# An antibody Fv against a bacterial YegP family protein

Target sequence: MSAYFKLFKASNGQYFFTLHSSGNHETVLNASETYHTKQGAQNGIDSVKSNAPAASNYTKQTDASGQYRFRLQAQNNKAIGVSEAYTTAQNRDNGITWVMNNAPGATTVDHT

Starting Fv, with heavy (H:) and light (L:) chains each numbered sequentially: VH: QVQLVQSGAEVKKPGSSVKVSCKASGYTLYLDVINWVRQAPGQGLEWMGRVFLLLGVTDYAEKFKKRVTITADKSTSTAYMELSSLRSEDTAVYYCARAKGLNRGLDYWGQGTLVTVSS VL: EIVLTQSPDFQSVTPKEKVTITCSANSAVENFYWYQQKPDQSPKLWVHGTSKRYSGVPSRFSGSGSGTDFTLTINSLEAEDAATYYCHHVEDFSSTFGGGTKVEIK

In silico complex, binder last:
């Protein structure tokens, strides 16, 4: 039921985050960029939490291979999170709903 | 369907380097993670490393860390693996394989590239 | 480094009999997978998320386990199931495979 973010320090010294379902630990959303500082990545997490509840902040994509994705945008229309690929549009749409409902209350696990 | 097409077989001398390419055909480059896995003749699978294509972030197996370089070109949806200081023990089939994200399984595999290292 | 130890290395099994393959990790893993590989072919993702059959995988295959101990079961072996099976873990910055289990038809 619950959700959590993981916060990482990459091998190049930059930071990024992922959002997971606690039930199966699957990644639902990834940061759309890396951050120079840990605080920058934490600010990105906070932005996901604050923007997640509004359906208008999501855009949907379908690629040439028939895979479905979504992006979550901040108020300035900059993407802050990007989903993994889904094989159906319905599962992609279910993923959006899940993020809307679960990201705001998610905790952060620090893996840095 | 995602298709991964690898460069052709190579014969190399000890001490040289090899660079294998892996092109994702028919899809837009996004959050995929391209992994490199090798298999020596009659042996098991051995993970070498990966690149998270969107972010350009790489991870390497400790065994290969000093000799392998994994790169990606998002504009061409192509990943590369370069292995230097080749030895006869590096004779293997080298696979690229896609994961749809971090901590995911390898759901699409390239056809493999045979690299033969002989004096 | 997490080491995956598969057992057995090899099984020769009568058709319709049950096959059990085990994979043990030297420390707990969360992201666990099984692959099938036939001679001269690329591996195929067979079971993901420990227990979820990948698309097209027959229902006679099942995966189970958690923590350090995982099992792949074929409850009634068919001829086309003869292959080598690999376990695999993925953690944040590392990944390893088990040594493989070759299954043959007796």
């Amino acid at each position: 039921m619950s959700a959590y973010f993981k916060l990482f320090k990459a091998s190049n010294g930059q930071y990024f985050f992922t959002l997971h379902s606690s039930g199966n630990h699957e990644t639902v959303l990834n940061a759309s960029e890396t951050y120079h500082t840990k605080q920058g990545a934490q600010n990105g997490i906070d932005s996901v939490k604050s923007n997640a509840p509004a359906a208008s902040n999501y855009t949907k994509q379908t690629d040439a291979s028939g895979q479905y994705r979504f992006r979550l945008q901040a108020q300035n229309n900059k993407a802050i999170g990007v989903s993994e690929a889904y094989t159906t549009a319905q599962n992609r749409d279910n993923g959006i709903t899940w993020v809307m409902n679960n990201a705001p209350g998610a905790t952060t696990v620090d893996h840095t | 369907q995602v298709q991964l097409v690898q460069s052709g077989a190579e014969v190399k001398k000890p001490g040289s380097s090899v660079k294998v390419s892996c092109k994702a055909s028919g899809y837009t480059l996004y959050l995929d993670v391209i992994n490199w896995v090798r298999q020596a003749p009659g042996q098991g699978l051995e993970w070498m490393g990966r690149v998270f294509l969107l972010l350009g972030v790489t991870d390497y197996a400790e065994k290969f860390k000093k000799r392998v370089t994994i790169t990606a070109d998002k504009s061409t949806s192509t990943a590369y693996m370069e292995l230097s200081s080749l030895r006869s023990e590096d004779t293997a089939v080298y696979y690229c394989a896609r994961a749809k994200g971090l901590n995911r399984g390898l759901d699409y595999w390239g056809q493999g590239t045979l690299v033969t290292v002989s004096s | 480094e997490i080491v995956l130890t598969q057992s057995p290395d090899f099984q020769s099994v009568t058709p319709k009999e049950k096959v059990t393959i085990t994979c043990s990790a030297n420390s707990a893993v969360e992201n666990f997978y099984w692959y099938q590989q036939k001679p001269d072919q690329s591996p195929k993702l067979w079971v993901h998320g420990t227990s979820k059959r990948y698309s097209g995988v027959p229902s006679r295959f099942s995966g189970s386990g958690s923590g350090t101990d995982f099992t792949l079961t074929i409850n009634s072996l068919e001829a086309e199931d003869a292959a080598t099976y690999y376990c695999h873990h993925v953690e944040d910055f590392s990944s390893t495979f088990g040594g493989g289990t070759k299954v043959e038809i007796k």

Every structure and every effect on binding described here came from computation, and none from experiment.

## CDR-H3 and CDR-H2

Our first candidate changed H:Gly101 to Arg in CDR-H3, where the glycine only grazed the target's Glu84. Carrying this substitution, the Fv was predicted to be a weaker binder than the incumbent, our starting design. It could not be placed confidently on the target. An arginine near a glutamate sounds attractive, but there may have been too little room for one.

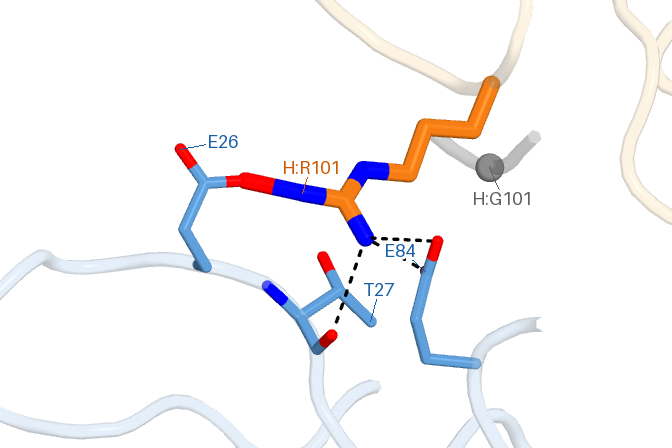
H:Gly101 to Arg near the target's Glu26, Thr27 and Glu84, with the old side chain gray, the new one orange and target residues blue. The close-ups each come from a single predicted structure, whose polar contacts are dashed; the text goes by what most predictions agree on, which may be fewer bonds.

Next came H:Arg98 to Pro, in the same loop. This arginine sat close to a like charge, the target's Arg69. The modelled grip loosened. Proline made no consistent contact, and although H:Leu31 gained a backbone hydrogen bond to the target's Arg69, packing against its Val82, Ser32 and Glu26 was lost. Perhaps disturbing the base of the loop cost more than relieving the repulsion saved.

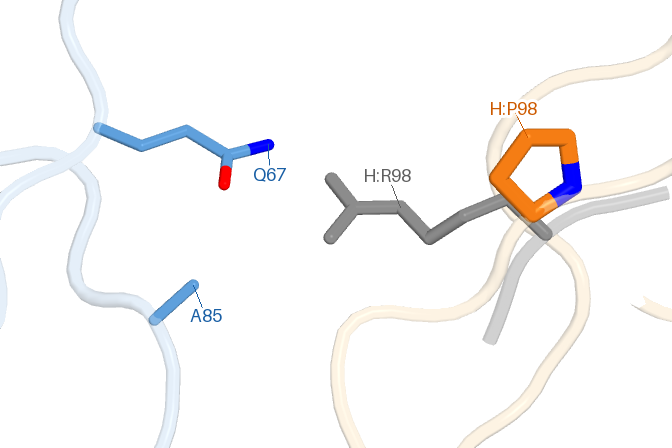
H:Arg98 to Pro, with the target's Gln67 and Ala85.

In CDR-H2 we tried H:Val57 to Ile, where valine rested on the target's Ala10. The predicted binding verdict was steady. Isoleucine kept that contact and reached the target's Phe16 and Thr34, while H:Tyr30 lost its hydrogen bond to the target's Arg71 and H:Leu54 left its Ser32. Gains and losses may have cancelled, and the incumbent stayed.

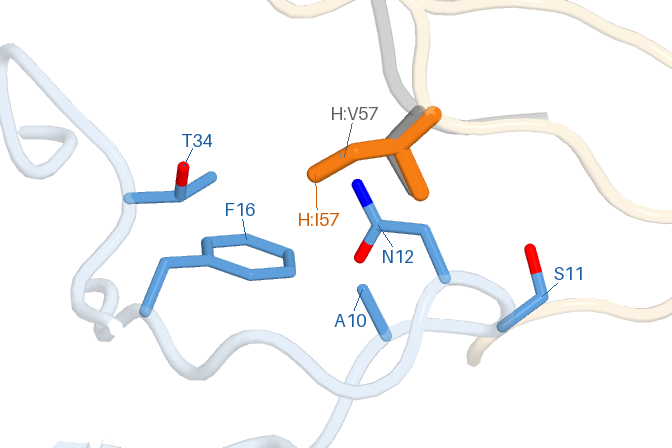
H:Val57 to Ile, with the target's Ala10, Ser11, Asn12, Phe16 and Thr34.

## The light-chain edge

Let us cross to CDR-L1 and L:Glu30 to Gln. The glutamate brushed the target's His25, a loop residue. After this substitution, the Fv was expected to bind as before, so it was not kept. Glutamine, similar in length but neutral, lay against that histidine, suggesting that the charge mattered little.

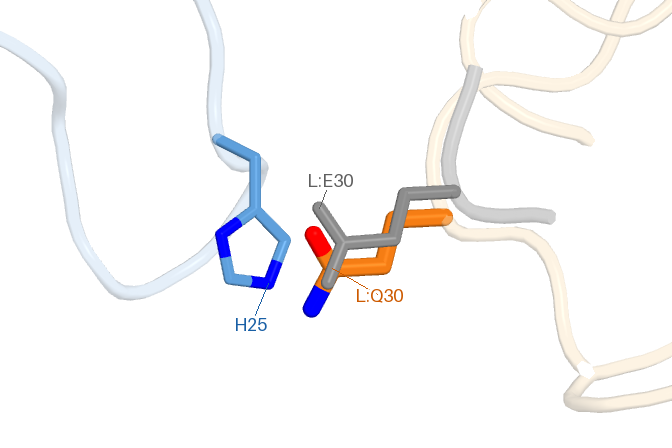
L:Glu30 to Gln beside the target's His25.

In CDR-L3 came L:Asp92 to Gln. The aspartate formed a salt bridge with the target's Lys6, leaned on its Phe8 and hydrogen-bonded to its His111. With glutamine, the Fv likely ranked alongside the incumbent in predicted binding, and did not replace it. The salt bridge went, but glutamine packed against both rings and bonded to the histidine's backbone, while some heavy-chain contacts shifted. Apparently the charge pair was replaceable.

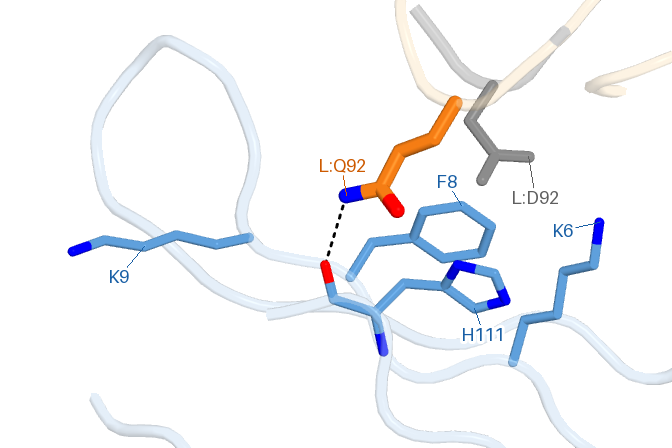
L:Asp92 to Gln, with the target's Lys6, Phe8, Lys9 and His111.

We returned to the light touch on the target's His25 with L:Glu30 to Ser. This Fv was predicted to be a weaker binder than the incumbent, and its position on the target was uncertain. Since glutamine had been tolerated, side-chain length may have counted for more than charge.

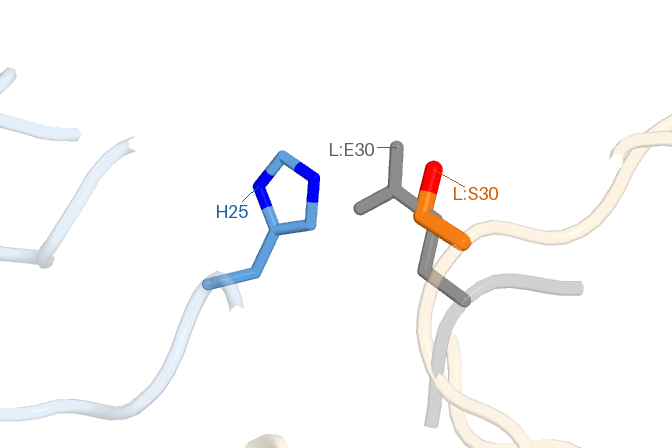
L:Glu30 to Ser beside the target's His25.

The next candidate paired H:Phe52 to Val with L:Asp92 to Ile. The CDR-H2 phenylalanine lay against the target's Asn30, and the aspartate met its Lys6, Phe8 and His111. The computed grip loosened, and no reliable arrangement emerged. Shrinking the aromatic side chain could have left a gap, but this candidate alone could not separate the substitutions.

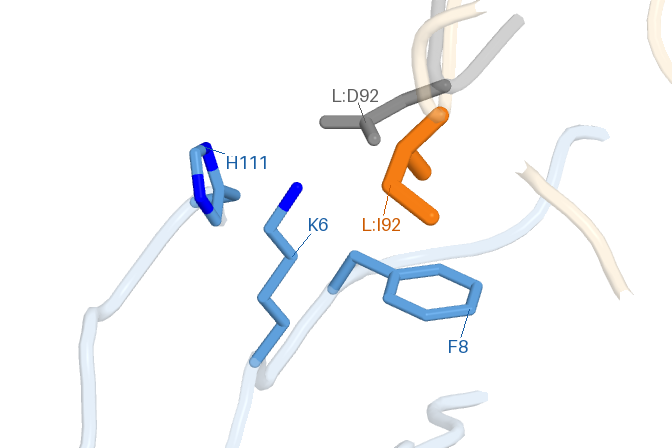
L:Asp92 to Ile, with the target's Lys6, Phe8 and His111.

## Across the heavy-chain loops

Now consider H:Asp32 to Gln in CDR-H1. The aspartate formed a salt bridge with Arg69, on one of the target's strands. The predicted verdict was that binding worsened, and the complex could not be modelled with confidence. Glutamine can hydrogen-bond but cannot balance a positive charge, which probably mattered with H:Arg98 also nearby.

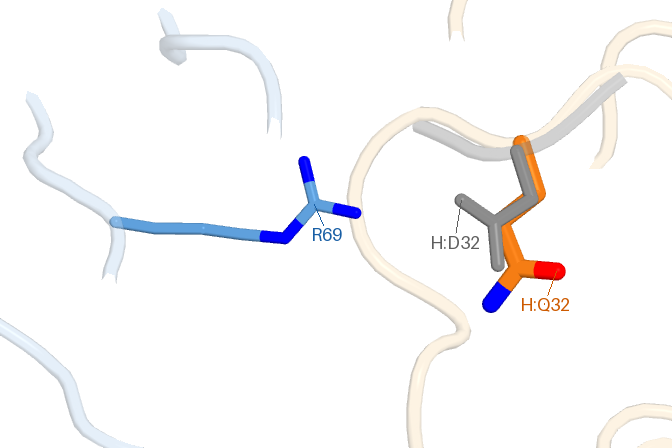
H:Asp32 to Gln facing the target's Arg69.

Back in CDR-H3, we tried H:Asn103 to Gly, where asparagine scarcely reached the target's Lys6. After this substitution, the Fv was expected to bind tighter, and it became the incumbent. Glycine had no persistent contact, and H:Tyr30, H:Leu31 and H:Leu54 lost theirs with the target's Arg71, Val82 and Ser32, respectively. The contacts did not explain the gain; possibly glycine let the loop adopt a more comfortable turn.

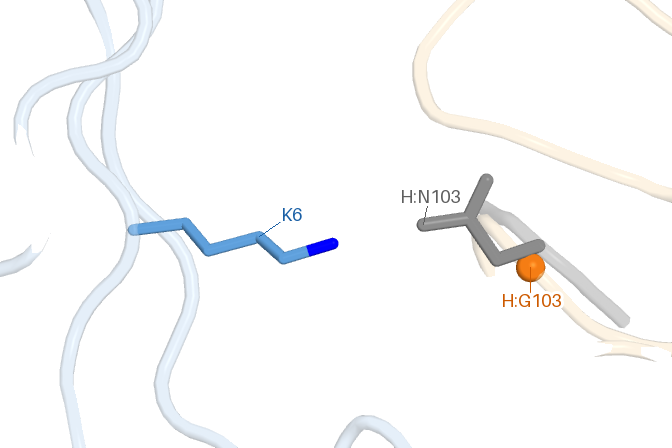
H:Asn103 to Gly near the target's Lys6.

On that background came H:Arg98 to Ile. The arginine, still near the target's Arg69, now also hydrogen-bonded to its Gln67. With isoleucine, the Fv ranked far below the incumbent as a predicted binder, and had no dependable placement. Both proline and isoleucine had removed the like charge and fared worse, so the long polar side chain probably contributed more, through bonding or loop support, than its repulsion cost.

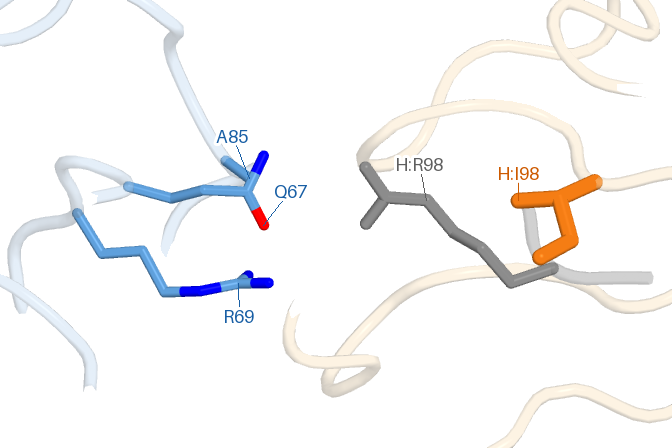
H:Arg98 to Ile, with the target's Gln67, Arg69 and Ala85.

Then came H:Val57 to Leu. In this incumbent, valine touched both Ala10 and Phe16 on the target's strands. Carrying leucine, the Fv was predicted to be a stronger binder, and it took over as incumbent. Leucine retained only the phenylalanine contact, while H:Thr58 lost a backbone hydrogen bond to the target's Ser11 and L:Glu30 came off its His25. Branching farther from the backbone than valine or isoleucine, leucine may have fitted the ring better, although isoleucine had been tried on an earlier background.

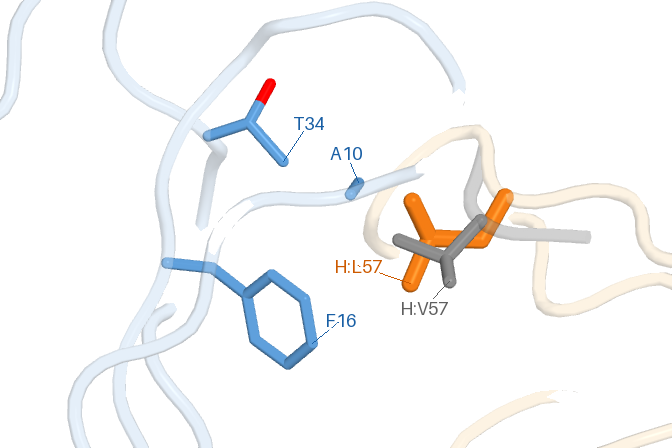
H:Val57 to Leu, with the target's Ala10, Phe16 and Thr34.

Another pair combined H:Thr28 to Gln in CDR-H1 with H:Gly56 to Tyr in CDR-H2. The old residues only skimmed the target's Arg69 and Asn12, respectively. The modelled grip loosened greatly. Glutamine grazed the target's Ala64 and Ser65, and tyrosine found no lasting partner. H:Tyr30 and H:Phe52 gained contacts, but H:Gln1, H:Val2 and H:Tyr27 lost their respective holds on the target's Ser65, Gln67 and Asp63. The heavy chain seemed to have shifted, and either substitution could have been responsible.

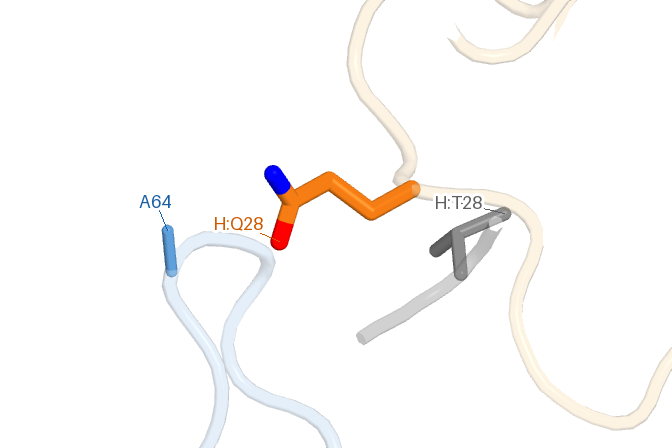
H:Thr28 to Gln near the target's Ala64.

Staying in CDR-H1, we tried H:Leu31 to Arg, where leucine lay along the target's Arg69. The computed binding verdict was much worse. The new arginine still packed there, but brought its charge close to both Arg69 and Arg71 of the target. Repulsion was the likely cause, whereas leucine could cover the arginine's hydrocarbon stem without that penalty.

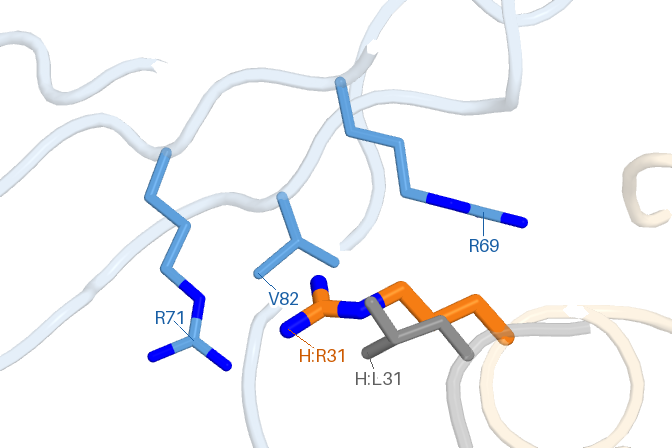
H:Leu31 to Arg, with the target's Arg69, Arg71 and Val82.

## Around the target's Thr27 and Phe16

Within CDR-H3, H:Gly101 to Ser came together with H:Arg104 to His. The glycine hardly touched the target's Glu84. The arginine packed against the target's Glu26, formed salt bridges with both glutamates and hydrogen-bonded to the backbone of its Thr27. After these substitutions, the Fv was expected to bind far tighter, and it became the incumbent.

Serine nestled against the target's Thr27 and Glu84 and hydrogen-bonded to its Asn30. Histidine gave up the salt bridges but kept the backbone bond, and packed against the threonine and both glutamates. H:Lys100 also settled against the target's Glu84, while L:Glu30 and L:Asn31 engaged its His25. Compact polar groups may have suited this patch better than long charged ones, consistent with the earlier H:Gly101 to Arg, but neither substitution could be credited alone.

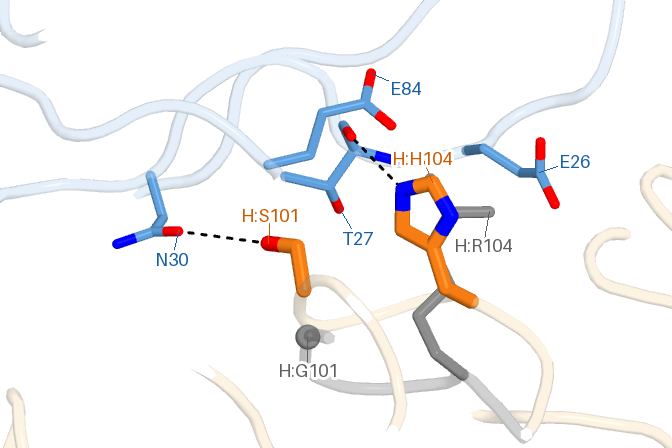
H:Arg104 to His and H:Gly101 to Ser, with the target's Glu26, Thr27, Asn30 and Glu84.

We then saw L:Asp92 to Ile by itself. The aspartate still paired with the target's Lys6, packed against its Phe8 and His111, and hydrogen-bonded to that histidine. With isoleucine, the Fv ranked level with the incumbent in predicted binding, and was not kept. Isoleucine lay against the target's Phe8 and Phe16, and L:Glu30 took over the salt bridge, plausibly compensating, though H:Lys100 lost its packing on the target's Glu84. This cast suspicion on H:Phe52 to Val in the earlier pair, although the backgrounds differed.

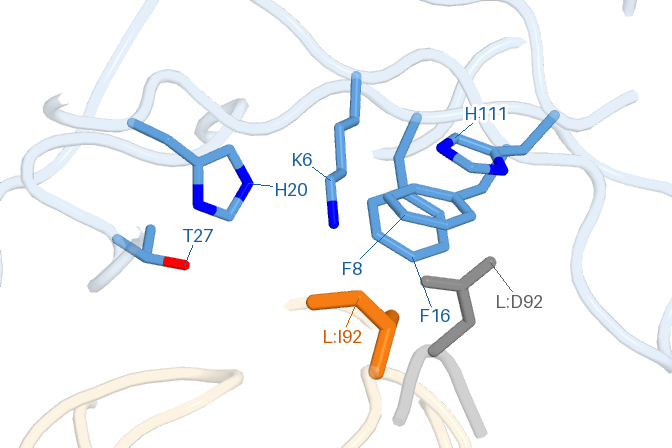
L:Asp92 to Ile, with the target's Lys6, Phe8, Phe16, His20, Thr27 and His111.

In CDR-H3 we also tried H:Leu102 to Ile. Leucine rested on the target's Phe16 and Thr18, with its backbone hydrogen-bonded to the target's Thr27. Carrying isoleucine, the Fv was predicted to be no different a binder, so the incumbent stayed. Only the Thr18 contact went, and H:His104 gained a hydrogen bond to the target's Glu84. Either isomer seemed able to cover the ring and preserve the backbone bond.

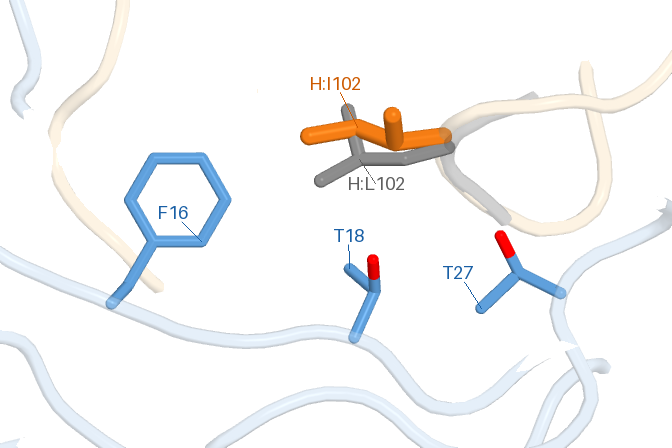
H:Leu102 to Ile, with the target's Phe16, Thr18 and Thr27.

## The whole interface

The best design carried H:Val57 to Leu, H:Gly101 to Ser, H:Asn103 to Gly and H:Arg104 to His. It was predicted to bind far better than the starting Fv, with a confidently modelled interface.

Its sequence was: VH: QVQLVQSGAEVKKPGSSVKVSCKASGYTLYLDVINWVRQAPGQGLEWMGRVFLLLGLTDYAEKFKKRVTITADKSTSTAYMELSSLRSEDTAVYYCARAKSLGHGLDYWGQGTLVTVSS VL: EIVLTQSPDFQSVTPKEKVTITCSANSAVENFYWYQQKPDQSPKLWVHGTSKRYSGVPSRFSGSGSGTDFTLTINSLEAEDAATYYCHHVEDFSSTFGGGTKVEIK

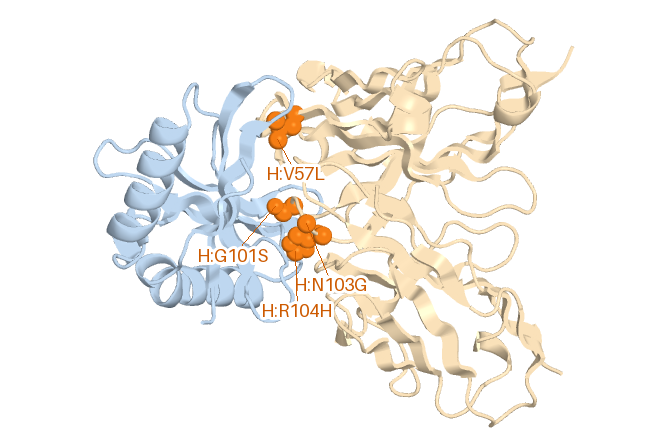
The final complex, with the target pale blue, the binder pale orange and side chains that differ from the start as orange spheres.

So what did this target want? The predictions favored hydrophobic cover for its Phe16, from H:Leu55, H:Leu57, L:Phe93 and leucine or isoleucine at H:102, with H:Phe52 probably best retained beside its Asn30. Around the target's Glu26, Thr27 and Glu84, they favored the compact polar pair H:Ser101 and H:His104, with glycine at H:103 and H:Lys100 supplying a salt bridge.

At the target's Arg69, they favored the negative H:Asp32 and the neutral H:Leu31, with H:Arg98 left to reach its Gln67. The light chain was more forgiving: L:92 accepted aspartate, glutamine or isoleucine, and L:30 accepted glutamate or glutamine.

The predictions argued against adding arginine at H:31 or H:101, neutralizing H:Asp32, shortening L:Glu30 to serine, or enlarging H:Thr28 and H:Gly56 together. They also argued against trading H:Arg98 for a nonpolar residue, however awkward its charge looked.